User: What surface does this nanobody cover on its target, a bacterial DUF2442 domain-containing protein?

Target: MKIAQVTPRKDYSLLVVSEDGRSGAFDVRPYLTSPAFRALEDWNEFSRVRNGGYFIEWRCGADLCADTVEARWT

Nanobody: EVQLVESGGGVVQPGGSLRLSCAASGFTSSTGSSYWYRQAAGIERELIASISGGGNTYYADSVKGRFTISRDNSENTMYLQMNSLRAEDTGLYYCVKGVWDDDDPDPDPRVWGQGTLVTVSS

Reply: It covers strands and loops bearing the target's aromatic Y54 and F55, acidic E57 and D63, and basic R50 and R59, plus R48 on a helix. CDR1 meets target F55 and E57, CDR2 gathers around D63, and CDR3 faces the arginines. Numbering is sequential along each chain, not an antibody scheme. All structures and binding effects here are computed predictions, not measurements.

User: Call the running best the template, beginning with this nanobody. What does the edit Y58H do?

Reply: The modelled interaction gets weaker. In CDR2, histidine still touches target F55 and C65 and adds Y54, but lacks tyrosine's hydrogen bond to target D63, which may explain the loss.

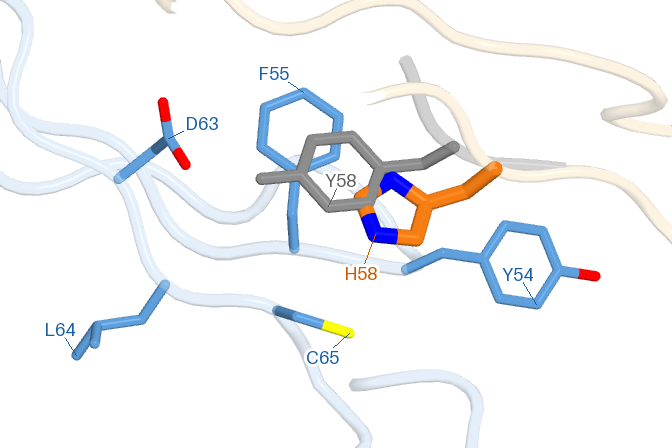
Y58H, with the old side chain gray, the new one orange, and target Y54, F55, D63 and C65 blue. The close-ups each come from a single predicted structure, whose polar contacts are dashed; the text goes by what most predictions agree on, which may be fewer bonds.

User: What about Y58H with G98L, D108N and R110Y?

Reply: This design is less likely to bind, by the model. Binder H58 rests only on target Y54, while CDR3 gives up its salt bridge to target R50 and its hydrogen bond to the N51 backbone. No single edit can be blamed.

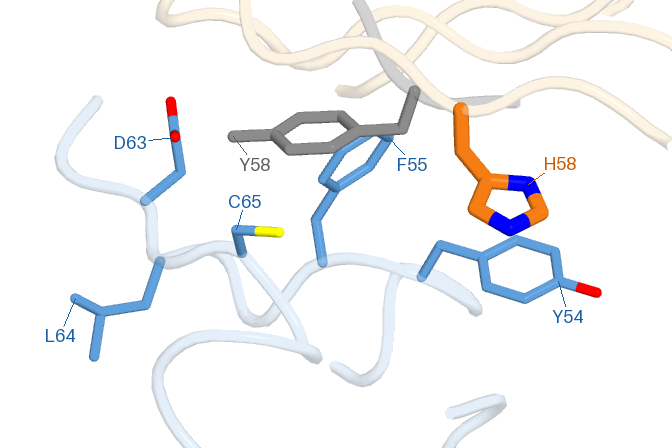
Y58H beside target Y54, F55, D63 and C65.

User: And Y58H with S33G, G53S and G54S?

Reply: The modelled interaction gets stronger, and this becomes the template. Binder S53 and S54 both hydrogen-bond to target D63, whereas the glycines bonded to target E57 and grazed G61, respectively. In CDR1, G33 bonds to target E57 through its backbone, and T31 and Y35 gain bonds to the target backbone. This network plausibly outweighs the cost of histidine, though the design alone cannot apportion credit.

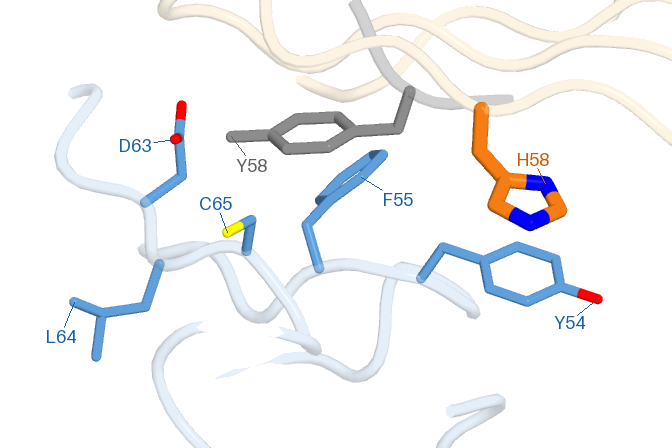
Y58H with target Y54, F55, D63 and C65.

User: How do S52T, S54K, P107W and P109W fare?

Reply: Together they are predicted to be deleterious. Binder T52 keeps serine's contacts, W107 reaches target R48, and W109 only brushes target R50. Binder K54 trades its bonds to target D63 for contact with G61, and binder T31 and Y35 lose their bonds to the target backbone. Added bulk seems a poor substitute for those bonds.

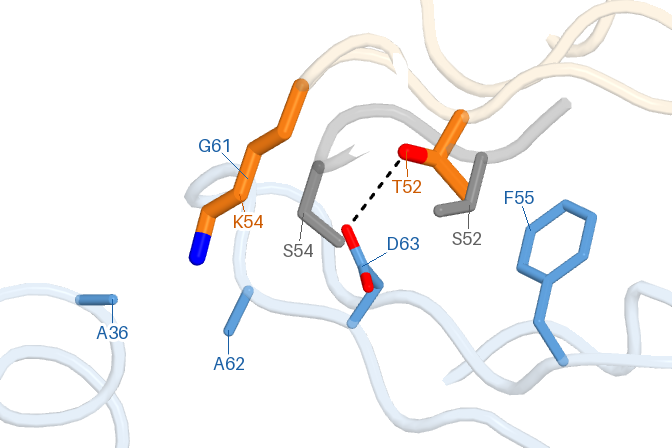
S52T and S54K near target F55, G61 and D63.

User: What does S52D do?

Reply: The modelled interaction gets much weaker. This CDR2 serine hydrogen-bonds to target D63; aspartate instead puts a negative charge beside it, suggesting repulsion. Binder T31 and Y35 also lose their bonds to the target backbone.

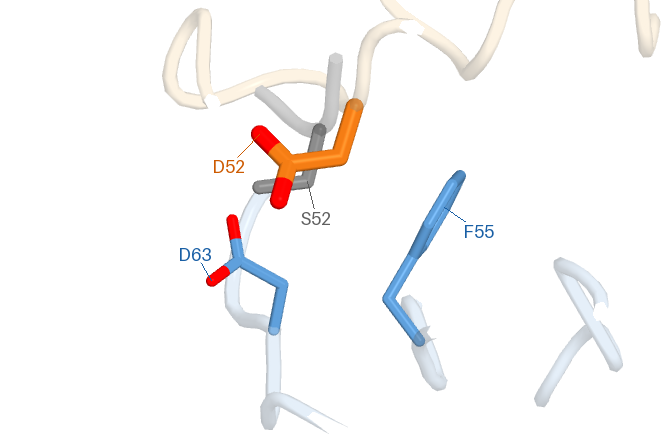
S52D beside target F55 and D63.

User: What about S50V, N56Y, W100D and P109Q?

Reply: By the model, binding becomes far less likely. Binder W100 lies across target R50, E57, W58 and R59; aspartate keeps only R59 and adds a salt bridge to R48. Binder V50 and Y56 settle against the target's aromatic pair, but position 56 loses its bond to target D63, and binder Q109 stays peripheral. Losing the broad tryptophan ring may matter, but that edit is not isolated.

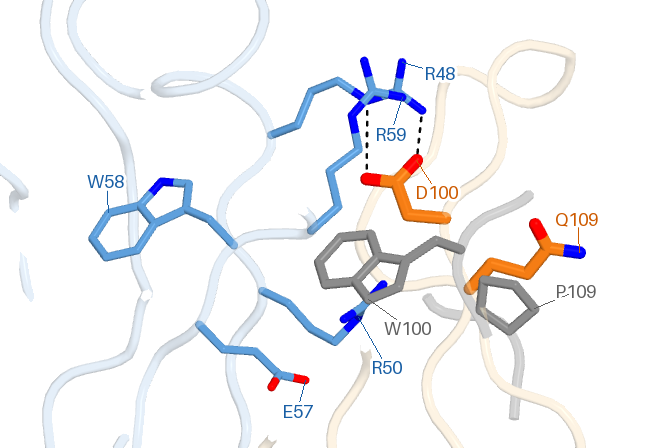
W100D and P109Q with target R48, R50, E57, W58 and R59.

User: And P105E?

Reply: It is predicted to be strongly deleterious. Neither residue at this CDR3 position holds a steady target contact, so direct contacts do not explain it. Binder T31 and Y35 lose hydrogen bonds, so perhaps proline's rigidity supports the overall fit.

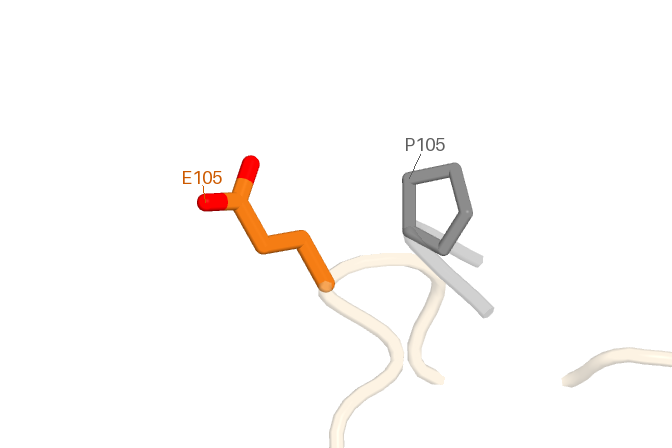
P105E, with the old binder laid onto the new pose and no target residue close enough to draw.

User: What happens with D108N alone?

Reply: The design is more likely to bind, by the model, and becomes the template. Asparagine gives up the salt bridge to target R50 but still lies against it, hydrogen-bonding to it and to the target N51 backbone. Binder R110 releases that backbone. An amide can both donate and accept hydrogen bonds, which may suit this loop better than a charge.

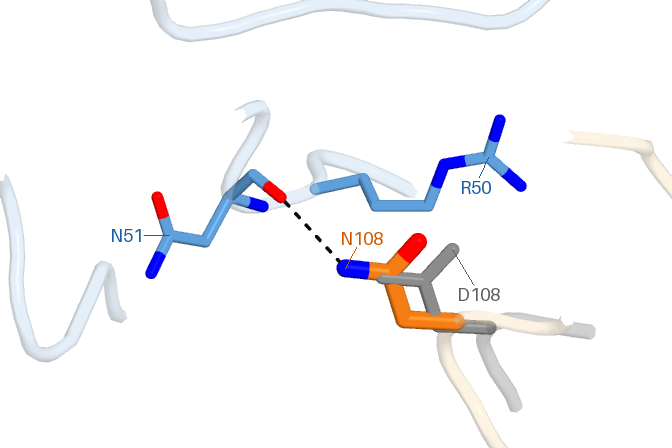
D108N beside target R50 and N51.

User: How does T31W compare?

Reply: It is predicted to be neutral, so the template keeps T31. Threonine bonds to the target R59 backbone and touches R59 and G61, while tryptophan finds no lasting contact. A new bond from binder S29 to target R59 may compensate.

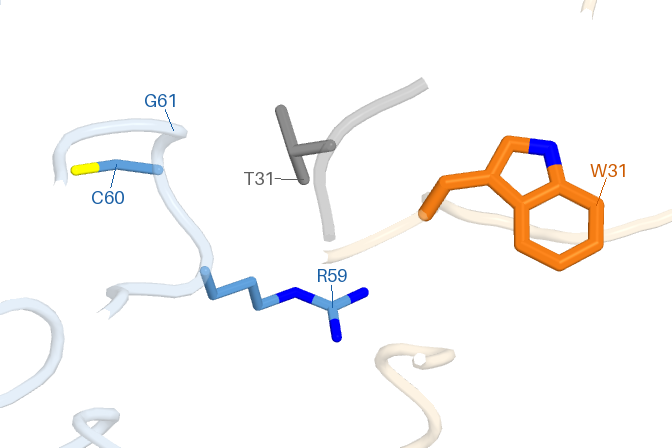
T31W with target R59, C60 and G61.

User: And T31E?

Reply: Here the modelled interaction gets much weaker. Glutamate also loses threonine's contacts, but since tryptophan is tolerated, that alone is an unlikely cause. The charge may shift the fit: binder S53 loses its bond to target D63, and binder N56 leaves target C65.

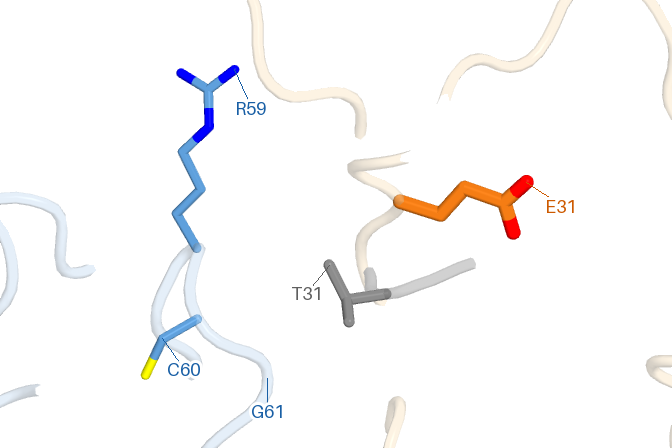
T31E with target R59, C60 and G61.

User: What does restoring serine with G33S do?

Reply: Binding becomes less likely, by the model. Serine keeps the backbone bond to target E57, adds a side-chain bond and touches target F55. However, binder Y35 comes away from target G52 and F55, so glycine may leave room for its neighbours to sit better.

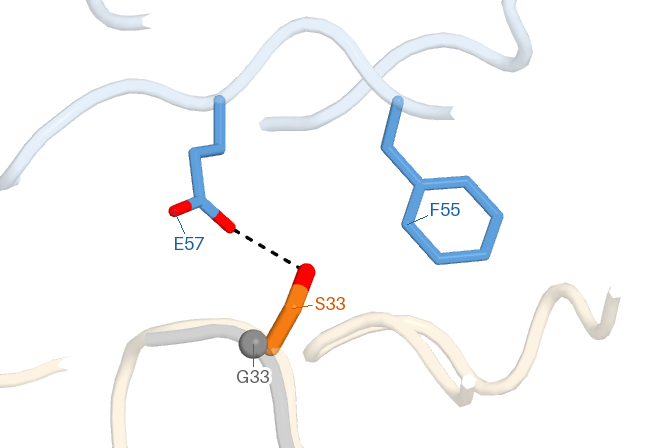
G33S beside target F55 and E57.

User: And G33S with S54G, P105E and P109G?

Reply: The combination is predicted to be strongly deleterious. Binder G54 lacks serine's side-chain bond to target D63, and binder T31 and Y35 lose contacts, although S33 reaches target F55 and binder G109 bonds to target R50. Binder E105 stays out of contact. G33S and P105E are each unfavourable alone, but their shares here are unknown.

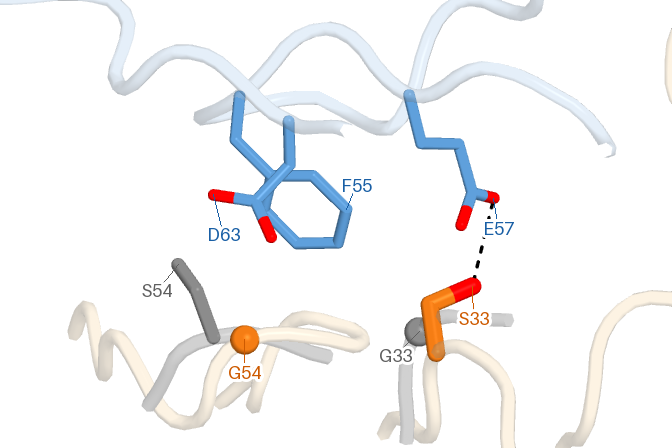
G33S and S54G with target F55, E57 and D63.

User: What does S52D do now that the template carries N108?

Reply: It makes binding far less likely, by the model. Serine sits against target F55 and bonds to D63, whereas the aspartate design cannot be placed reliably. Repulsion from target D63 remains a reasonable inference.

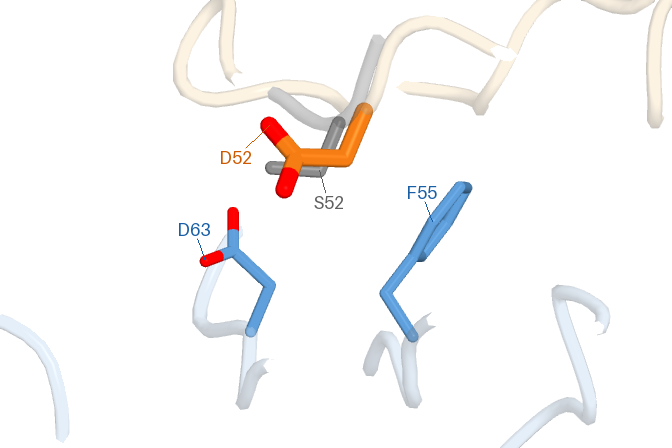
S52D with target F55 and D63.

User: What about Y35L?

Reply: The modelled interaction weakens sharply. This CDR1 tyrosine rests on target G52 and F55 and hydrogen-bonds to the G52 backbone. Leucine retains only the F55 contact, and binder N56 loses its bond to target D63. The site appears to need tyrosine's reach and hydroxyl as well as a nonpolar surface.

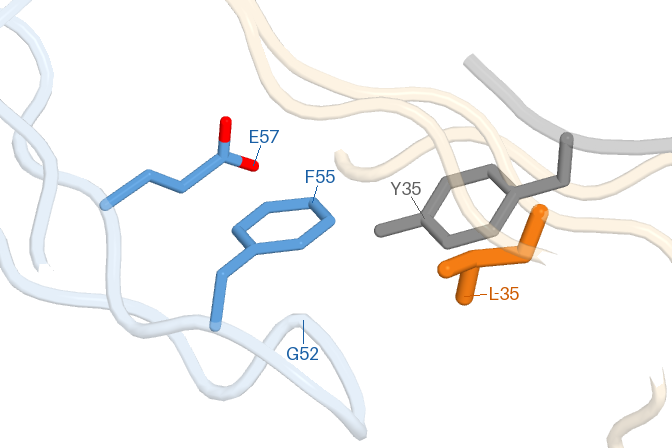
Y35L near target G52, F55 and E57.

User: How does G98R fare?

Reply: It is predicted to be beneficial and joins the template. Glycine in CDR3 hardly reaches target R50; arginine lies along it and forms a salt bridge with target E57. That pairing seems to outweigh both the nearby like charge and the bonds to target R50 lost by binder V99 and N108. Binder P107 also gains a backbone bond to that arginine.

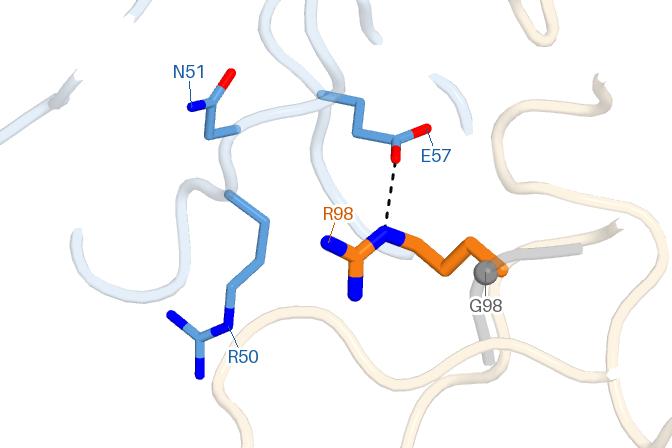
G98R with target R50, N51 and E57.

User: And H58W?

Reply: The modelled interaction is essentially unchanged, and the template keeps histidine. Both rings lean on target Y54, so the larger one apparently adds little.

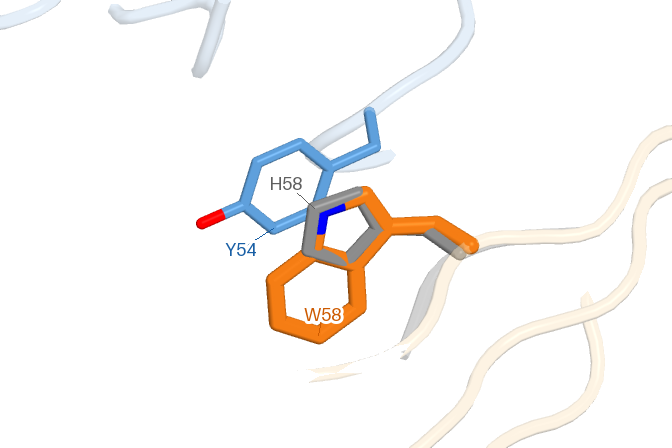
H58W beside target Y54.

User: What about S52L, S54I, N56M and W100V?

Reply: This design is far less likely to bind, by the model, and has no dependable pose. The CDR2 edits replace side chains that hydrogen-bond to target D63 with nonpolar ones, while valine removes the broad ring of binder W100. Either change could be responsible.

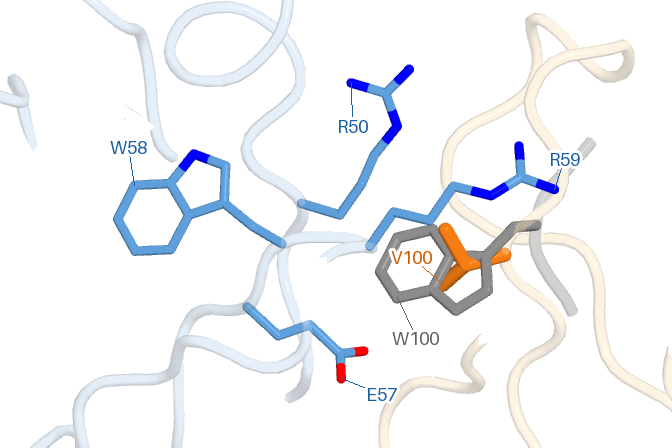
W100V, with the variant laid onto the earlier design's pose near target R50, E57, W58 and R59.

User: And G32A, S52R, N56T and H58W?

Reply: These edits are predicted to be strongly deleterious, and the placement is too uncertain to read new contacts. In the template, G32 skims target E57, while binder S52 and N56 bond to target D63. H58W alone is neutral, so suspicion falls on the others, perhaps on crowding by binder R52.

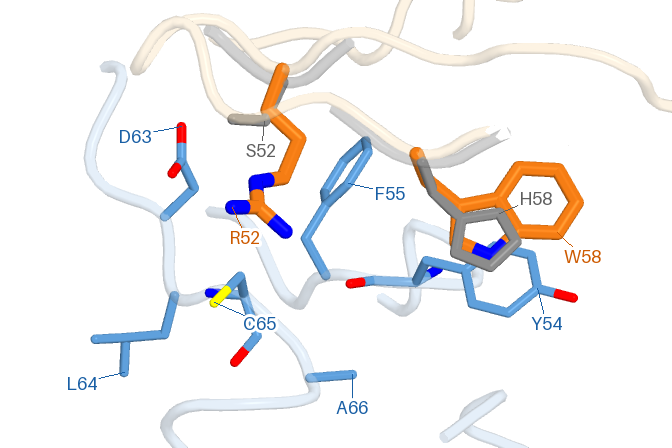
S52R and H58W, with the variant laid onto the earlier design's pose near target Y54, F55, D63 and C65.

User: What does H58V do?

Reply: The modelled interaction gets much weaker. Valine touches target Y54 as histidine does, but the surroundings rearrange: binder Y35 switches its bond from target G52 to E57, and binder S53 loses target G61 and D63. Since tyrosine, histidine and tryptophan all fare comparatively well here, a flat ring may help set the pose.

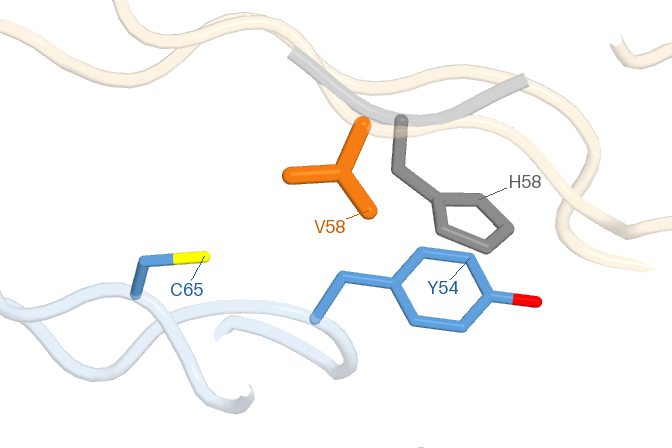
H58V with target Y54 and C65.

User: Which design is best overall, and what does this target want from a binder?

Reply: The best carries S33G, G53S, G54S, Y58H, G98R and D108N. Its modelled interaction is much stronger than the starting design's, and its interface is predicted with confidence.

Sequence: EVQLVESGGGVVQPGGSLRLSCAASGFTSSTGGSYWYRQAAGIERELIASISSSGNTHYADSVKGRFTISRDNSENTMYLQMNSLRAEDTGLYYCVKRVWDDDDPDPNPRVWGQGTLVTVSS

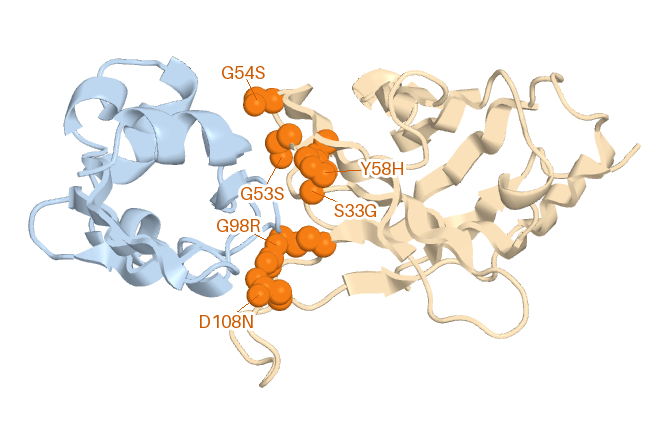
The whole final complex, with the target pale blue, the binder pale orange and side chains that differ from the start as orange spheres.

The predictions favor small, neutral, polar residues around target D63, supplied by binder S52, S53, S54 and N56. Near target G52, Y54 and F55, they favor tyrosine at binder position 35, glycine at 33 and an aromatic ring at 58, where histidine is carried along without being an improvement by itself.

In CDR3, they favor R98 to pair with target E57 and a neutral amide at binder position 108. Binder W100 spans target R50 and E57 through R59 and looks worth keeping, though it is only edited in combinations.

They argue against acidic residues at binder positions 31, 52 and 105, aliphatic replacements for the rings at 35 and 58, and, more tentatively, bulky or nonpolar side chains around target D63. Even a residue with no steady contact, such as binder P105, may not be free to change.